The target, a DUF4440 domain-containing protein from an Acidobacteriota bacterium, has this sequence: MVESSEEDAKQKTGWGKAAKVSLGVLGGLSLLMGYISAAGMKESEIEADARRPVDDFFSALNARDLERGRRTLHYPHIQIAGSDVSILQDPESFQIDFQALAGEGWTYSTLDSCTMRQFCEDKVHFELQFSMHQANDSRYATYQALWVVTCLDGVWGVQCRSIFPSGLRFS

The starting binder, a nanobody, has this sequence: QVQLQESGGGLVQPGGSLRLSCAASGSSFSGSDMGWYRQPPGKQREWVATILPSGSTGYADSVKGRFAISRDNAKNTVYLQMNDLKPEDTAVYYCNAFIGLKFSWGQGTQVTVSS

A model of the two together, with the target as the first chain:
Amino acid sequence: MVESSEEDAKQKTGWGKAAKVSLGVLGGLSLLMGYISAAGMKESEIEADARRPVDDFFSALNARDLERGRRTLHYPHIQIAGSDVSILQDPESFQIDFQALAGEGWTYSTLDSCTMRQFCEDKVHFELQFSMHQANDSRYATYQALWVVTCLDGVWGVQCRSIFPSGLRFS
Amino acid sequence: QVQLQESGGGLVQPGGSLRLSCAASGSSFSGSDMGWYRQPPGKQREWVATILPSGSTGYADSVKGRFAISRDNAKNTVYLQMNDLKPEDTAVYYCNAFIGLKFSWGQGTQVTVSS
Repeated sequence: MVESSEEDAKQKTGWGKAAKVSLGVLGGLSLLMGYISAAGMKESEIEADARRPVDDFFSALNARDLERGRRTLHYPHIQIAGSDVSILQDPESFQIDFQALAGEGWTYSTLDSCTMRQFCEDKVHFELQFSMHQANDSRYATYQALWVVTCLDGVWGVQCRSIFPSGLRFS
Repeated sequence: QVQLQESGGGLVQPGGSLRLSCAASGSSFSGSDMGWYRQPPGKQREWVATILPSGSTGYADSVKGRFAISRDNAKNTVYLQMNDLKPEDTAVYYCNAFIGLKFSWGQGTQVTVSS
């Protein structure tokens, strides 16, 4: 609520009470609408910024680009798989065995959904689902996950991946 | 981290059977996709079978109908029942665990199919 503007209007006599109340209400509503608009733009910018390392992680995975994938993560990076916790202290600790994945028929992954559940200026919790596909587009594994994305020194990166077991069958 | 140890390999005649076991220790076993890969002499490691936490299974075409993967979460153990073995099944067999894009591998057990 804008106190100084309302107080100045209050000190002007004669036309004061109805005009002051109306001016204060309109001034407060304008500031609230400006705040809501600025907060909505800030929220949208935070989500877009935090989303980039998530999208690039899957793009890098599908391109079989390990080094680009490593750059989407923050370190130490925390992986929680069921109740198993792994802490990856540096990029070299993050490894993907693309030959083993391809051997079981993996061709690409999709990010099926990605929803911002909680956020602040430098941290976002994404609830997401992703799936693994064979060359015939058959979906053979689907994972539910919570990913924590953080902004450190102006750089957004995935700090934690908490992943449930696969729920789909091989076709 | 899960640690994996295979056992049950050996020498067997063509048409014979073997059952491989993979004991898991350390961290949680039940949340991982478990599987078997093999490396034939002079060849690259190739996928054999996978079993998901749900119990769903997948097999390479070369072993489908002859091999069966199973898991016992109470014993933290994965099995590979290999029937109607052929000389081309000769390989070092590796157990694996997979979750979160991370493969963990056992040390391997030798299977030799020879008369």

The site spans target helices bearing Phe57, Leu61, Ala100 and Leu101, strands bearing Ala81, Phe130, Met132, Tyr143, Arg161 and Ile163, and loops around Gly82 and Pro165. Numbering runs sequentially along each chain and follows no antibody scheme. All structures and binding outcomes here are computed, not measured. Each variant is compared with the baseline, the best design up to that point.

What effect does Gly58Gln + Ile99Val have on how well the binder recognises the target? Predicted recognition suffers badly. In the baseline, CDR2's Gly58 grazes target Phe170 and CDR3's Ile99 rests against target Ala81. One mutation adds a polar side chain and the other trims a hydrophobic one, but the variant cannot be placed reliably, so neither can be singled out.

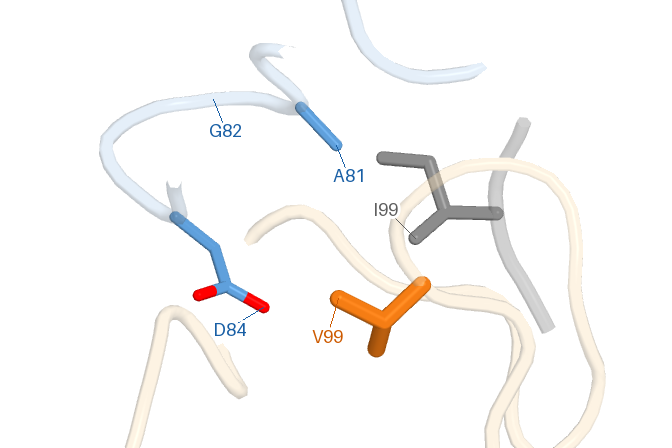
Ile99Val, with the variant laid onto the earlier pose, showing the old side chain in gray, the new one in orange and target Ala81, Gly82 and Asp84 in blue. In every panel, a dashed line is a polar contact in that particular model; the discussion ignores those that don't recur across predictions.

How would binding shift if the binder took on Leu101Phe? It would probably strengthen. At this CDR3 position, leucine touches target Phe57 and Leu61, while phenylalanine also reaches Phe130 and Met132. The larger ring seems to fill this hydrophobic pocket more completely, outweighing a lost hydrogen bond between binder Gln1 and target Ser86. This variant becomes the baseline.

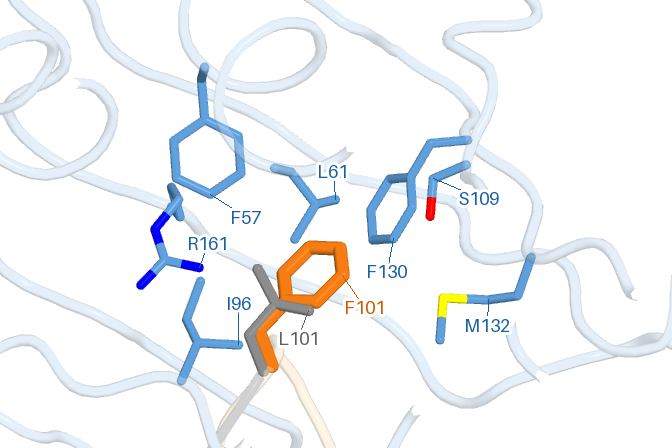
Leu101Phe among target Phe57, Leu61, Phe130 and Met132.

Gain, loss or no change from Asp33Asn + Leu52Tyr? A large predicted loss. CDR1's Asp33 hydrogen-bonds to target Tyr143, and CDR2's Leu52 lies against target Arg169. Asparagine removes a charge that makes aspartate a good acceptor, and tyrosine adds rigid bulk. With no dependable model of the complex, either could be responsible.

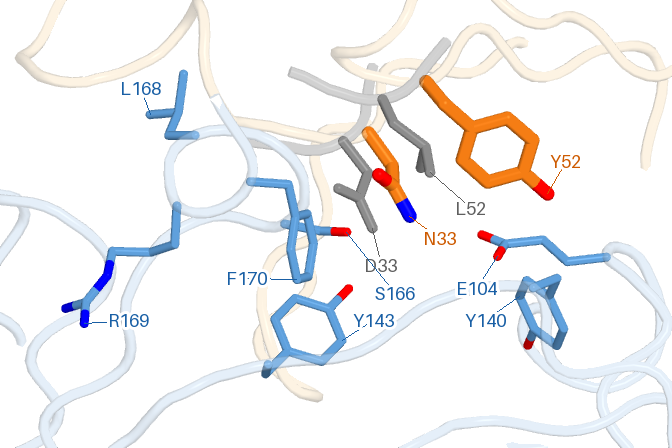
Leu52Tyr and Asp33Asn near target Tyr143, Leu168 and Arg169.

Where is Ser28Ala + Phe98Tyr expected to stand against the baseline? Likely far below it. CDR1's Ser28 brushes target residues Ala81 to Asp84, whereas alanine holds no lasting contact. In CDR3, Tyr98 keeps phenylalanine's contacts with target Leu101 and Met132, while binder Pro53 slips off target Pro165. An added hydroxyl may be unwelcome among those hydrophobic neighbours, but losing serine's hydroxyl could matter too.

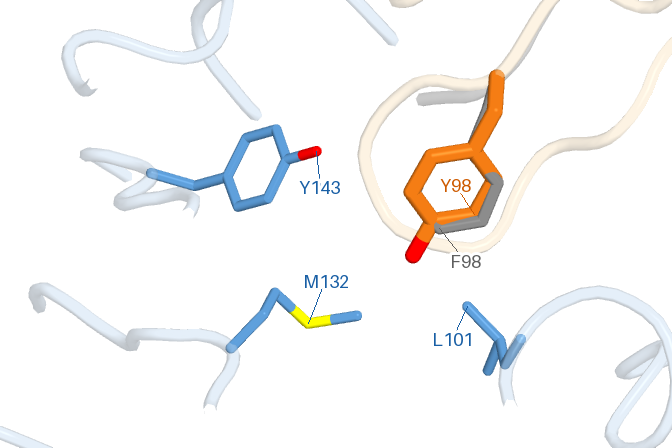
Phe98Tyr beside target Leu101, Met132 and Tyr143.

What does Ser54His + Thr57Glu, both in CDR2, do to recognition? Predicted recognition suffers. Ser54 only skims target Leu168, while histidine hydrogen-bonds to the backbone of target Ser166 and leans on Gly167. Position 57 stays at the fringe of target Phe170 with either residue. The added contacts do not explain the decline.

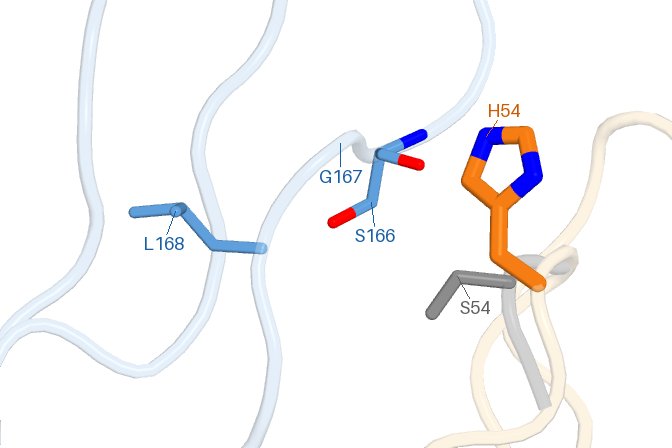
Ser54His beside target Ser166, Gly167 and Leu168.

How would binding respond to Ser56Val + Gly100Leu? It would likely weaken a great deal. CDR2's position 56 trades contact with target Arg169 for Leu168. In CDR3, leucine meets target Gln79 and Ile163, but glycine's backbone hydrogen bond to target Arg161 disappears. Binder Phe101 also loses target Met132, and binder Gln1 and Lys102 lose their bonds to target Asp84 and Ser86. The new bulk may displace CDR3, though the mutations are not separated here.

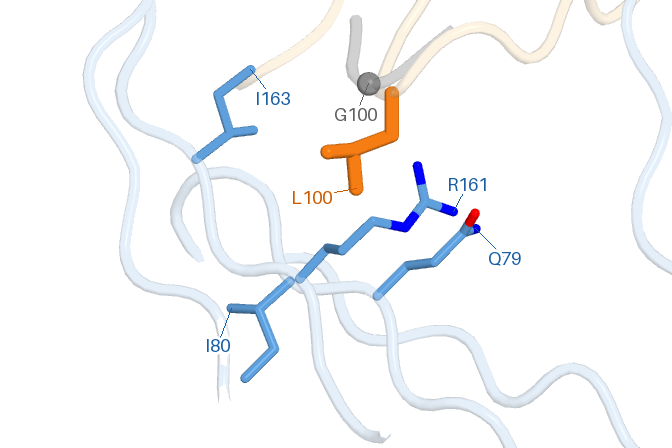
Gly100Leu near target Gln79, Arg161 and Ile163.

Is Asp33Asn + Lys102Arg a gain, a loss or neither? A large predicted loss, with no trustworthy placement of the binder. In the baseline, Asp33 bonds to target Tyr143 and CDR3's Lys102 to target Ser86. Arginine keeps the positive charge in a broader group. Both variants containing Asp33Asn fare badly, which casts suspicion on it, although it never appears alone.

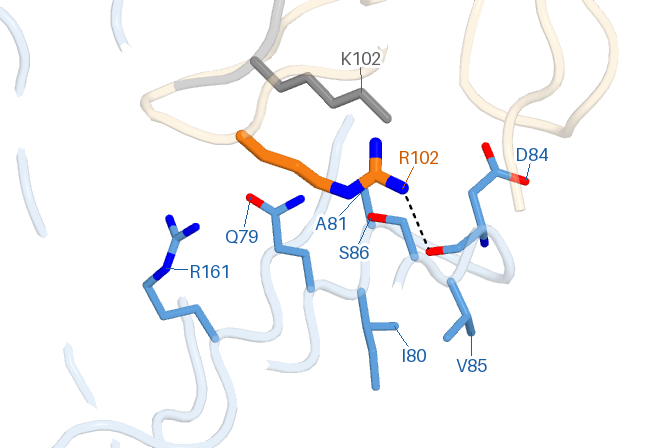
Lys102Arg near target Asp84, Val85 and Ser86.

How should Ser27Asn + Pro53Gly compare with the baseline? Binding is likely much impaired. CDR1's Ser27 sits against target Ser83, and CDR2's Pro53 against target Pro165. Glycine would remove that ring-to-ring contact and loosen the loop, but the variant's position is too uncertain to confirm this or to clear the asparagine.

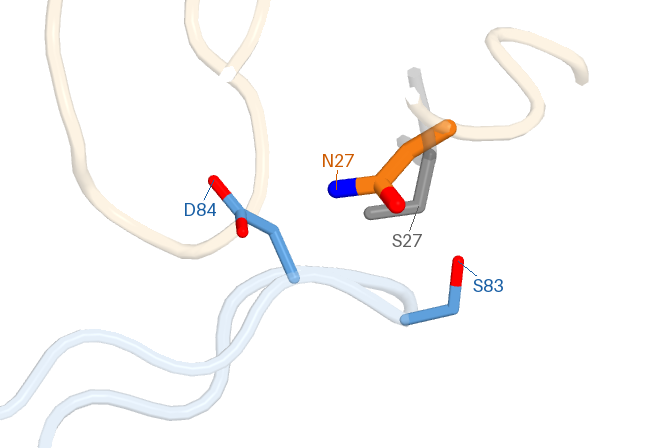
Ser27Asn near target Ser83 and Asp84, with the variant laid onto the earlier pose.

What happens to recognition with Ser28Thr + Gly31Tyr, both in CDR1? Predicted recognition improves. Threonine turns serine's glancing approach into firm contact with target Ala81 and Asp84. Gly31 hardly reaches target Pro165, whereas tyrosine spreads across Ala81, Gly82, Phe164 and Pro165. Together they appear to cover surface that the smaller residues leave open, and both enter the baseline.

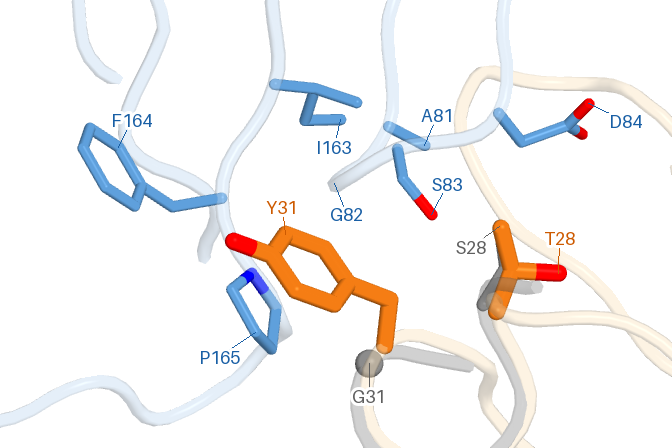
Gly31Tyr and Ser28Thr beside target Ala81, Gly82, Asp84, Phe164 and Pro165.

How would binding shift with Gly100Val alone? It would likely weaken sharply. Like leucine, valine touches target Gln79 and Ile163 and gives up the backbone hydrogen bond to Arg161. This time no other mutation shares the blame. The spot probably needs glycine's small size or backbone freedom more than extra hydrophobic contact.

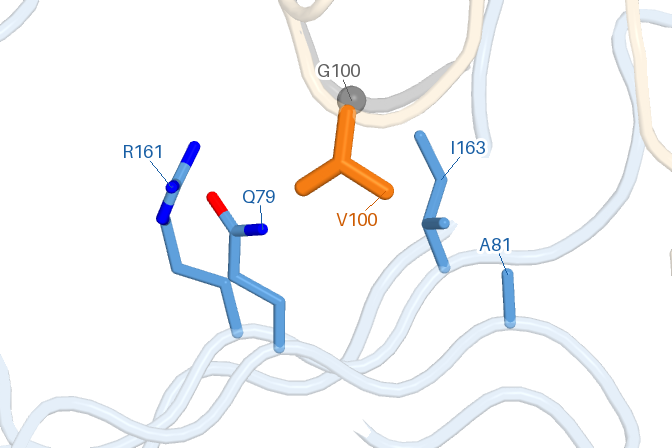
Gly100Val among target Gln79, Ala81, Arg161 and Ile163.

Gain, loss or no change from Ser54Thr? No real change is predicted. Serine grazes target Ser166, and threonine grazes both Ser166 and Gly167. The extra methyl group seems to find little to hold at this edge of the site, and the baseline keeps serine.

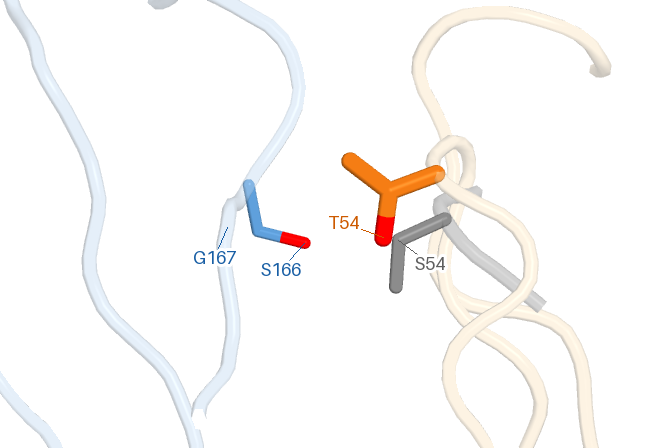
Ser54Thr beside target Ser166 and Gly167.

What is expected of Phe103Asp relative to the baseline? Binding is likely far weaker. CDR3's Phe103 lies against target Asp97, Ala100 and Leu101. With aspartate, the binder adopts a different pose, in which the new residue hydrogen-bonds to target Tyr143. A small, charged side chain is presumably a poor substitute for a ring on a largely hydrophobic patch with an acidic neighbour.

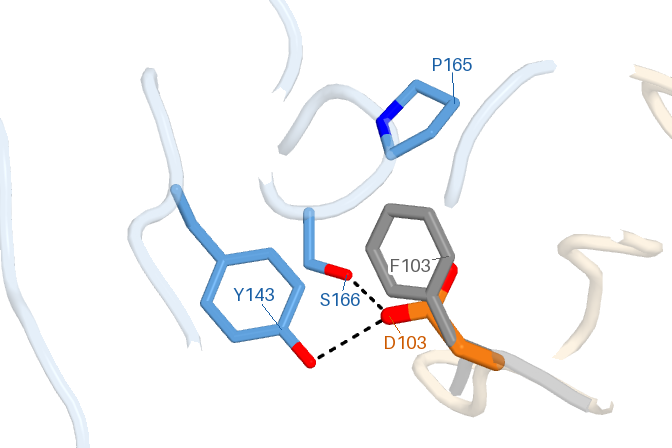
Phe103Asp near target Tyr143, Pro165 and Ser166, with the old binder laid onto the new pose.

How does Phe101Gln + Lys102Asn affect recognition? Predicted recognition suffers severely. Phe101 nestles among target Phe57, Leu61, Ile96, Phe130 and Met132, while glutamine makes only faint contact in that pocket. Asn102 loses lysine's hydrogen bond to target Ser86 and finds no stable partner, and binder Gln1 loses its backbone bond to target Asp84. A polar amide in a hydrophobic pocket is a plausible cause, though both mutations remove contacts.

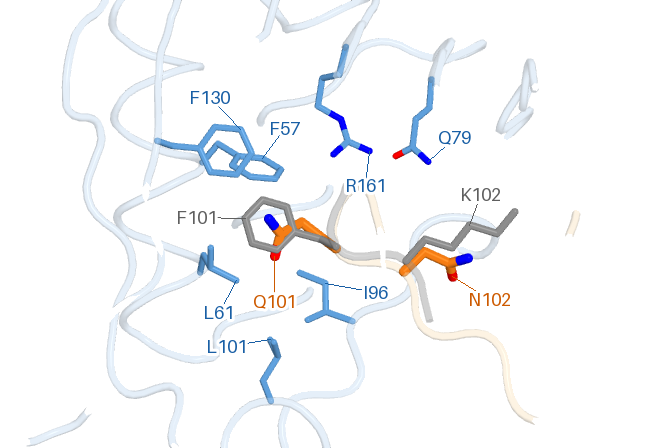
Phe101Gln and Lys102Asn near target Phe57, Leu61, Ile96 and Phe130.

Which way would binding move with Tyr31Ile + Pro53Tyr? It would probably not shift. Isoleucine keeps target Ala81 and Pro165 but lets go of Gly82 and Phe164, and Tyr53 takes over proline's contact with target Pro165. Both positions may accept various side chains that cover this surface, unless the two effects simply cancel. The baseline stays as it is.

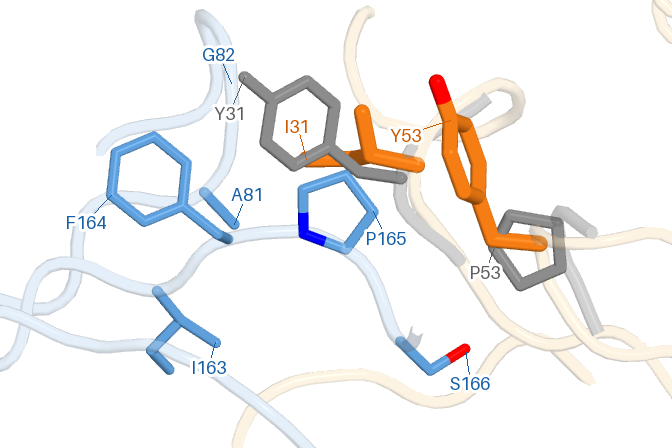
Tyr31Ile and Pro53Tyr near target Ala81, Gly82, Phe164 and Pro165.

Does Gly100Ser bring a gain, a loss or no change? A predicted loss, though a milder one than with valine. Serine still hydrogen-bonds to target Arg161, but glycine's backbone bond is gone. Even a small polar side chain seems to disturb the fit here.

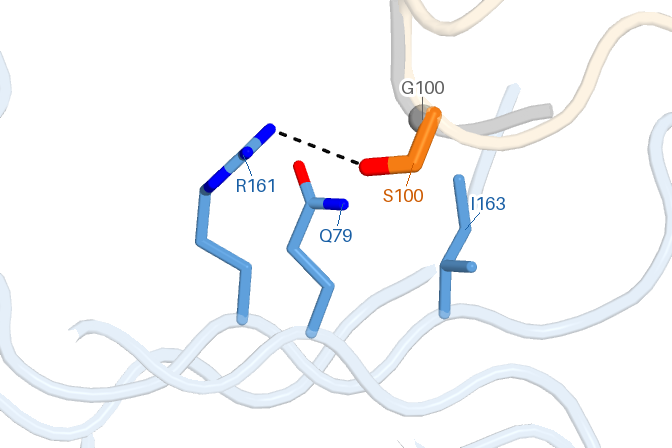
Gly100Ser near target Gln79, Arg161 and Ile163.

Where is Gly100Lys + Phe101Tyr expected to fall relative to the baseline? Likely far below, and the complex cannot be modelled with any assurance. Lysine would put a long, positive side chain where glycine's backbone bonds to the positive target Arg161. Tyrosine would bring a hydroxyl to the hydrophobic pocket around target Phe57 and Phe130. The other substitutions at position 100 make lysine a suspect, leaving tyrosine's own effect unknown.

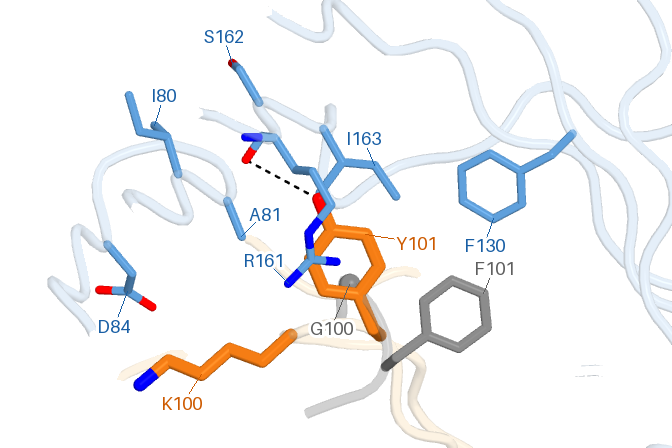
Phe101Tyr and Gly100Lys near target Phe130, Arg161 and Ile163.

What effect does Ser27Leu + Leu52Met have on recognition? Predicted recognition improves. Leu27 gives up serine's hydrogen bond to target Ser83 and only brushes Asp84. Leu52 by now merely skims target Tyr140 and Ser166, whereas flexible methionine settles against Tyr143, Gly167, Leu168 and Arg169.

Elsewhere, binder Thr28 gains hydrogen bonds to the backbone of target Ala81 and Asp84, and binder Tyr31 exchanges target Phe164 for Ile163. Binder Gln1 loses its bond to target Asp84, and binder Trp47 leaves target Gly103. Methionine's fit and the resettling of CDR1 could each contribute, and both mutations are kept.

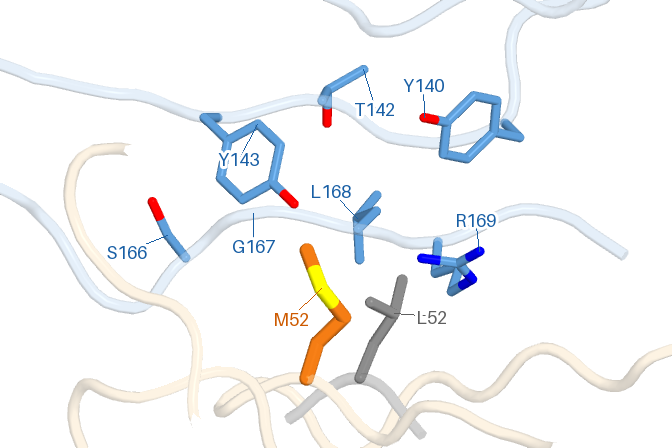
Leu52Met beside target Tyr143, Gly167, Leu168 and Arg169.

The best design overall carries Ser27Leu + Ser28Thr + Gly31Tyr + Leu52Met + Leu101Phe. It is predicted to bind far better than the starting nanobody, and its interface is modelled with confidence.

Its sequence is: QVQLQESGGGLVQPGGSLRLSCAASGLTFSYSDMGWYRQPPGKQREWVATIMPSGSTGYADSVKGRFAISRDNAKNTVYLQMNDLKPEDTAVYYCNAFIGFKFSWGQGTQVTVSS

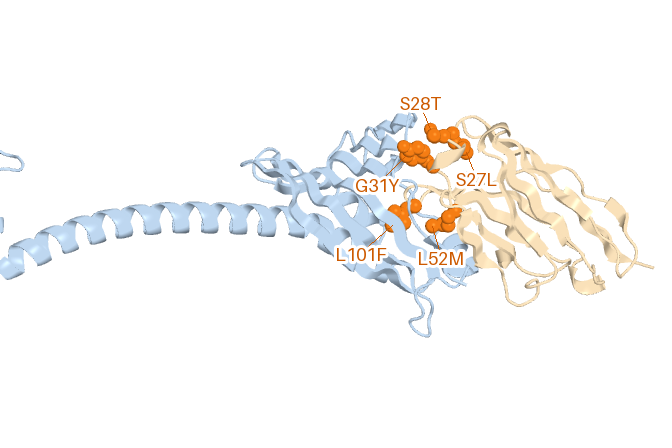
The final complex, with the target in pale blue, the binder in pale orange and the side chains that differ from the start as orange spheres.

Against this target, the predictions favor a hydrophobic CDR3 with glycine at position 100, whose backbone bonds to target Arg161. Binder position 101 does best with phenylalanine, in the pocket formed by target Phe57, Leu61, Phe130 and Met132. Binder Phe103 covers target Ala100 and Leu101, supported by framework Tyr37 and Trp105 at target Ala100. Binder Phe98 and Ile99 extend the hydrophobic contact to target Tyr143, Ala81 and Ile163.

Around this core, the predictions favor Thr28 bonding to the target backbone, a sizeable hydrophobic or aromatic residue at position 31 over target Ala81 and Pro165, and Asp33 facing target Tyr143. They also favor flexible Met52 along target Gly167 to Arg169, tested only together with Leu27. Position 54 accepts serine or threonine.

The clearest things to avoid are a side chain at binder position 100 and aspartate in place of Phe103. Paired mutations also warn, less firmly, against polar groups at positions 98 and 101, removing the charge at 33, and glycine at 53. Extra contacts alone do not ensure better predicted binding, particularly when they cost the backbone bond to target Arg161.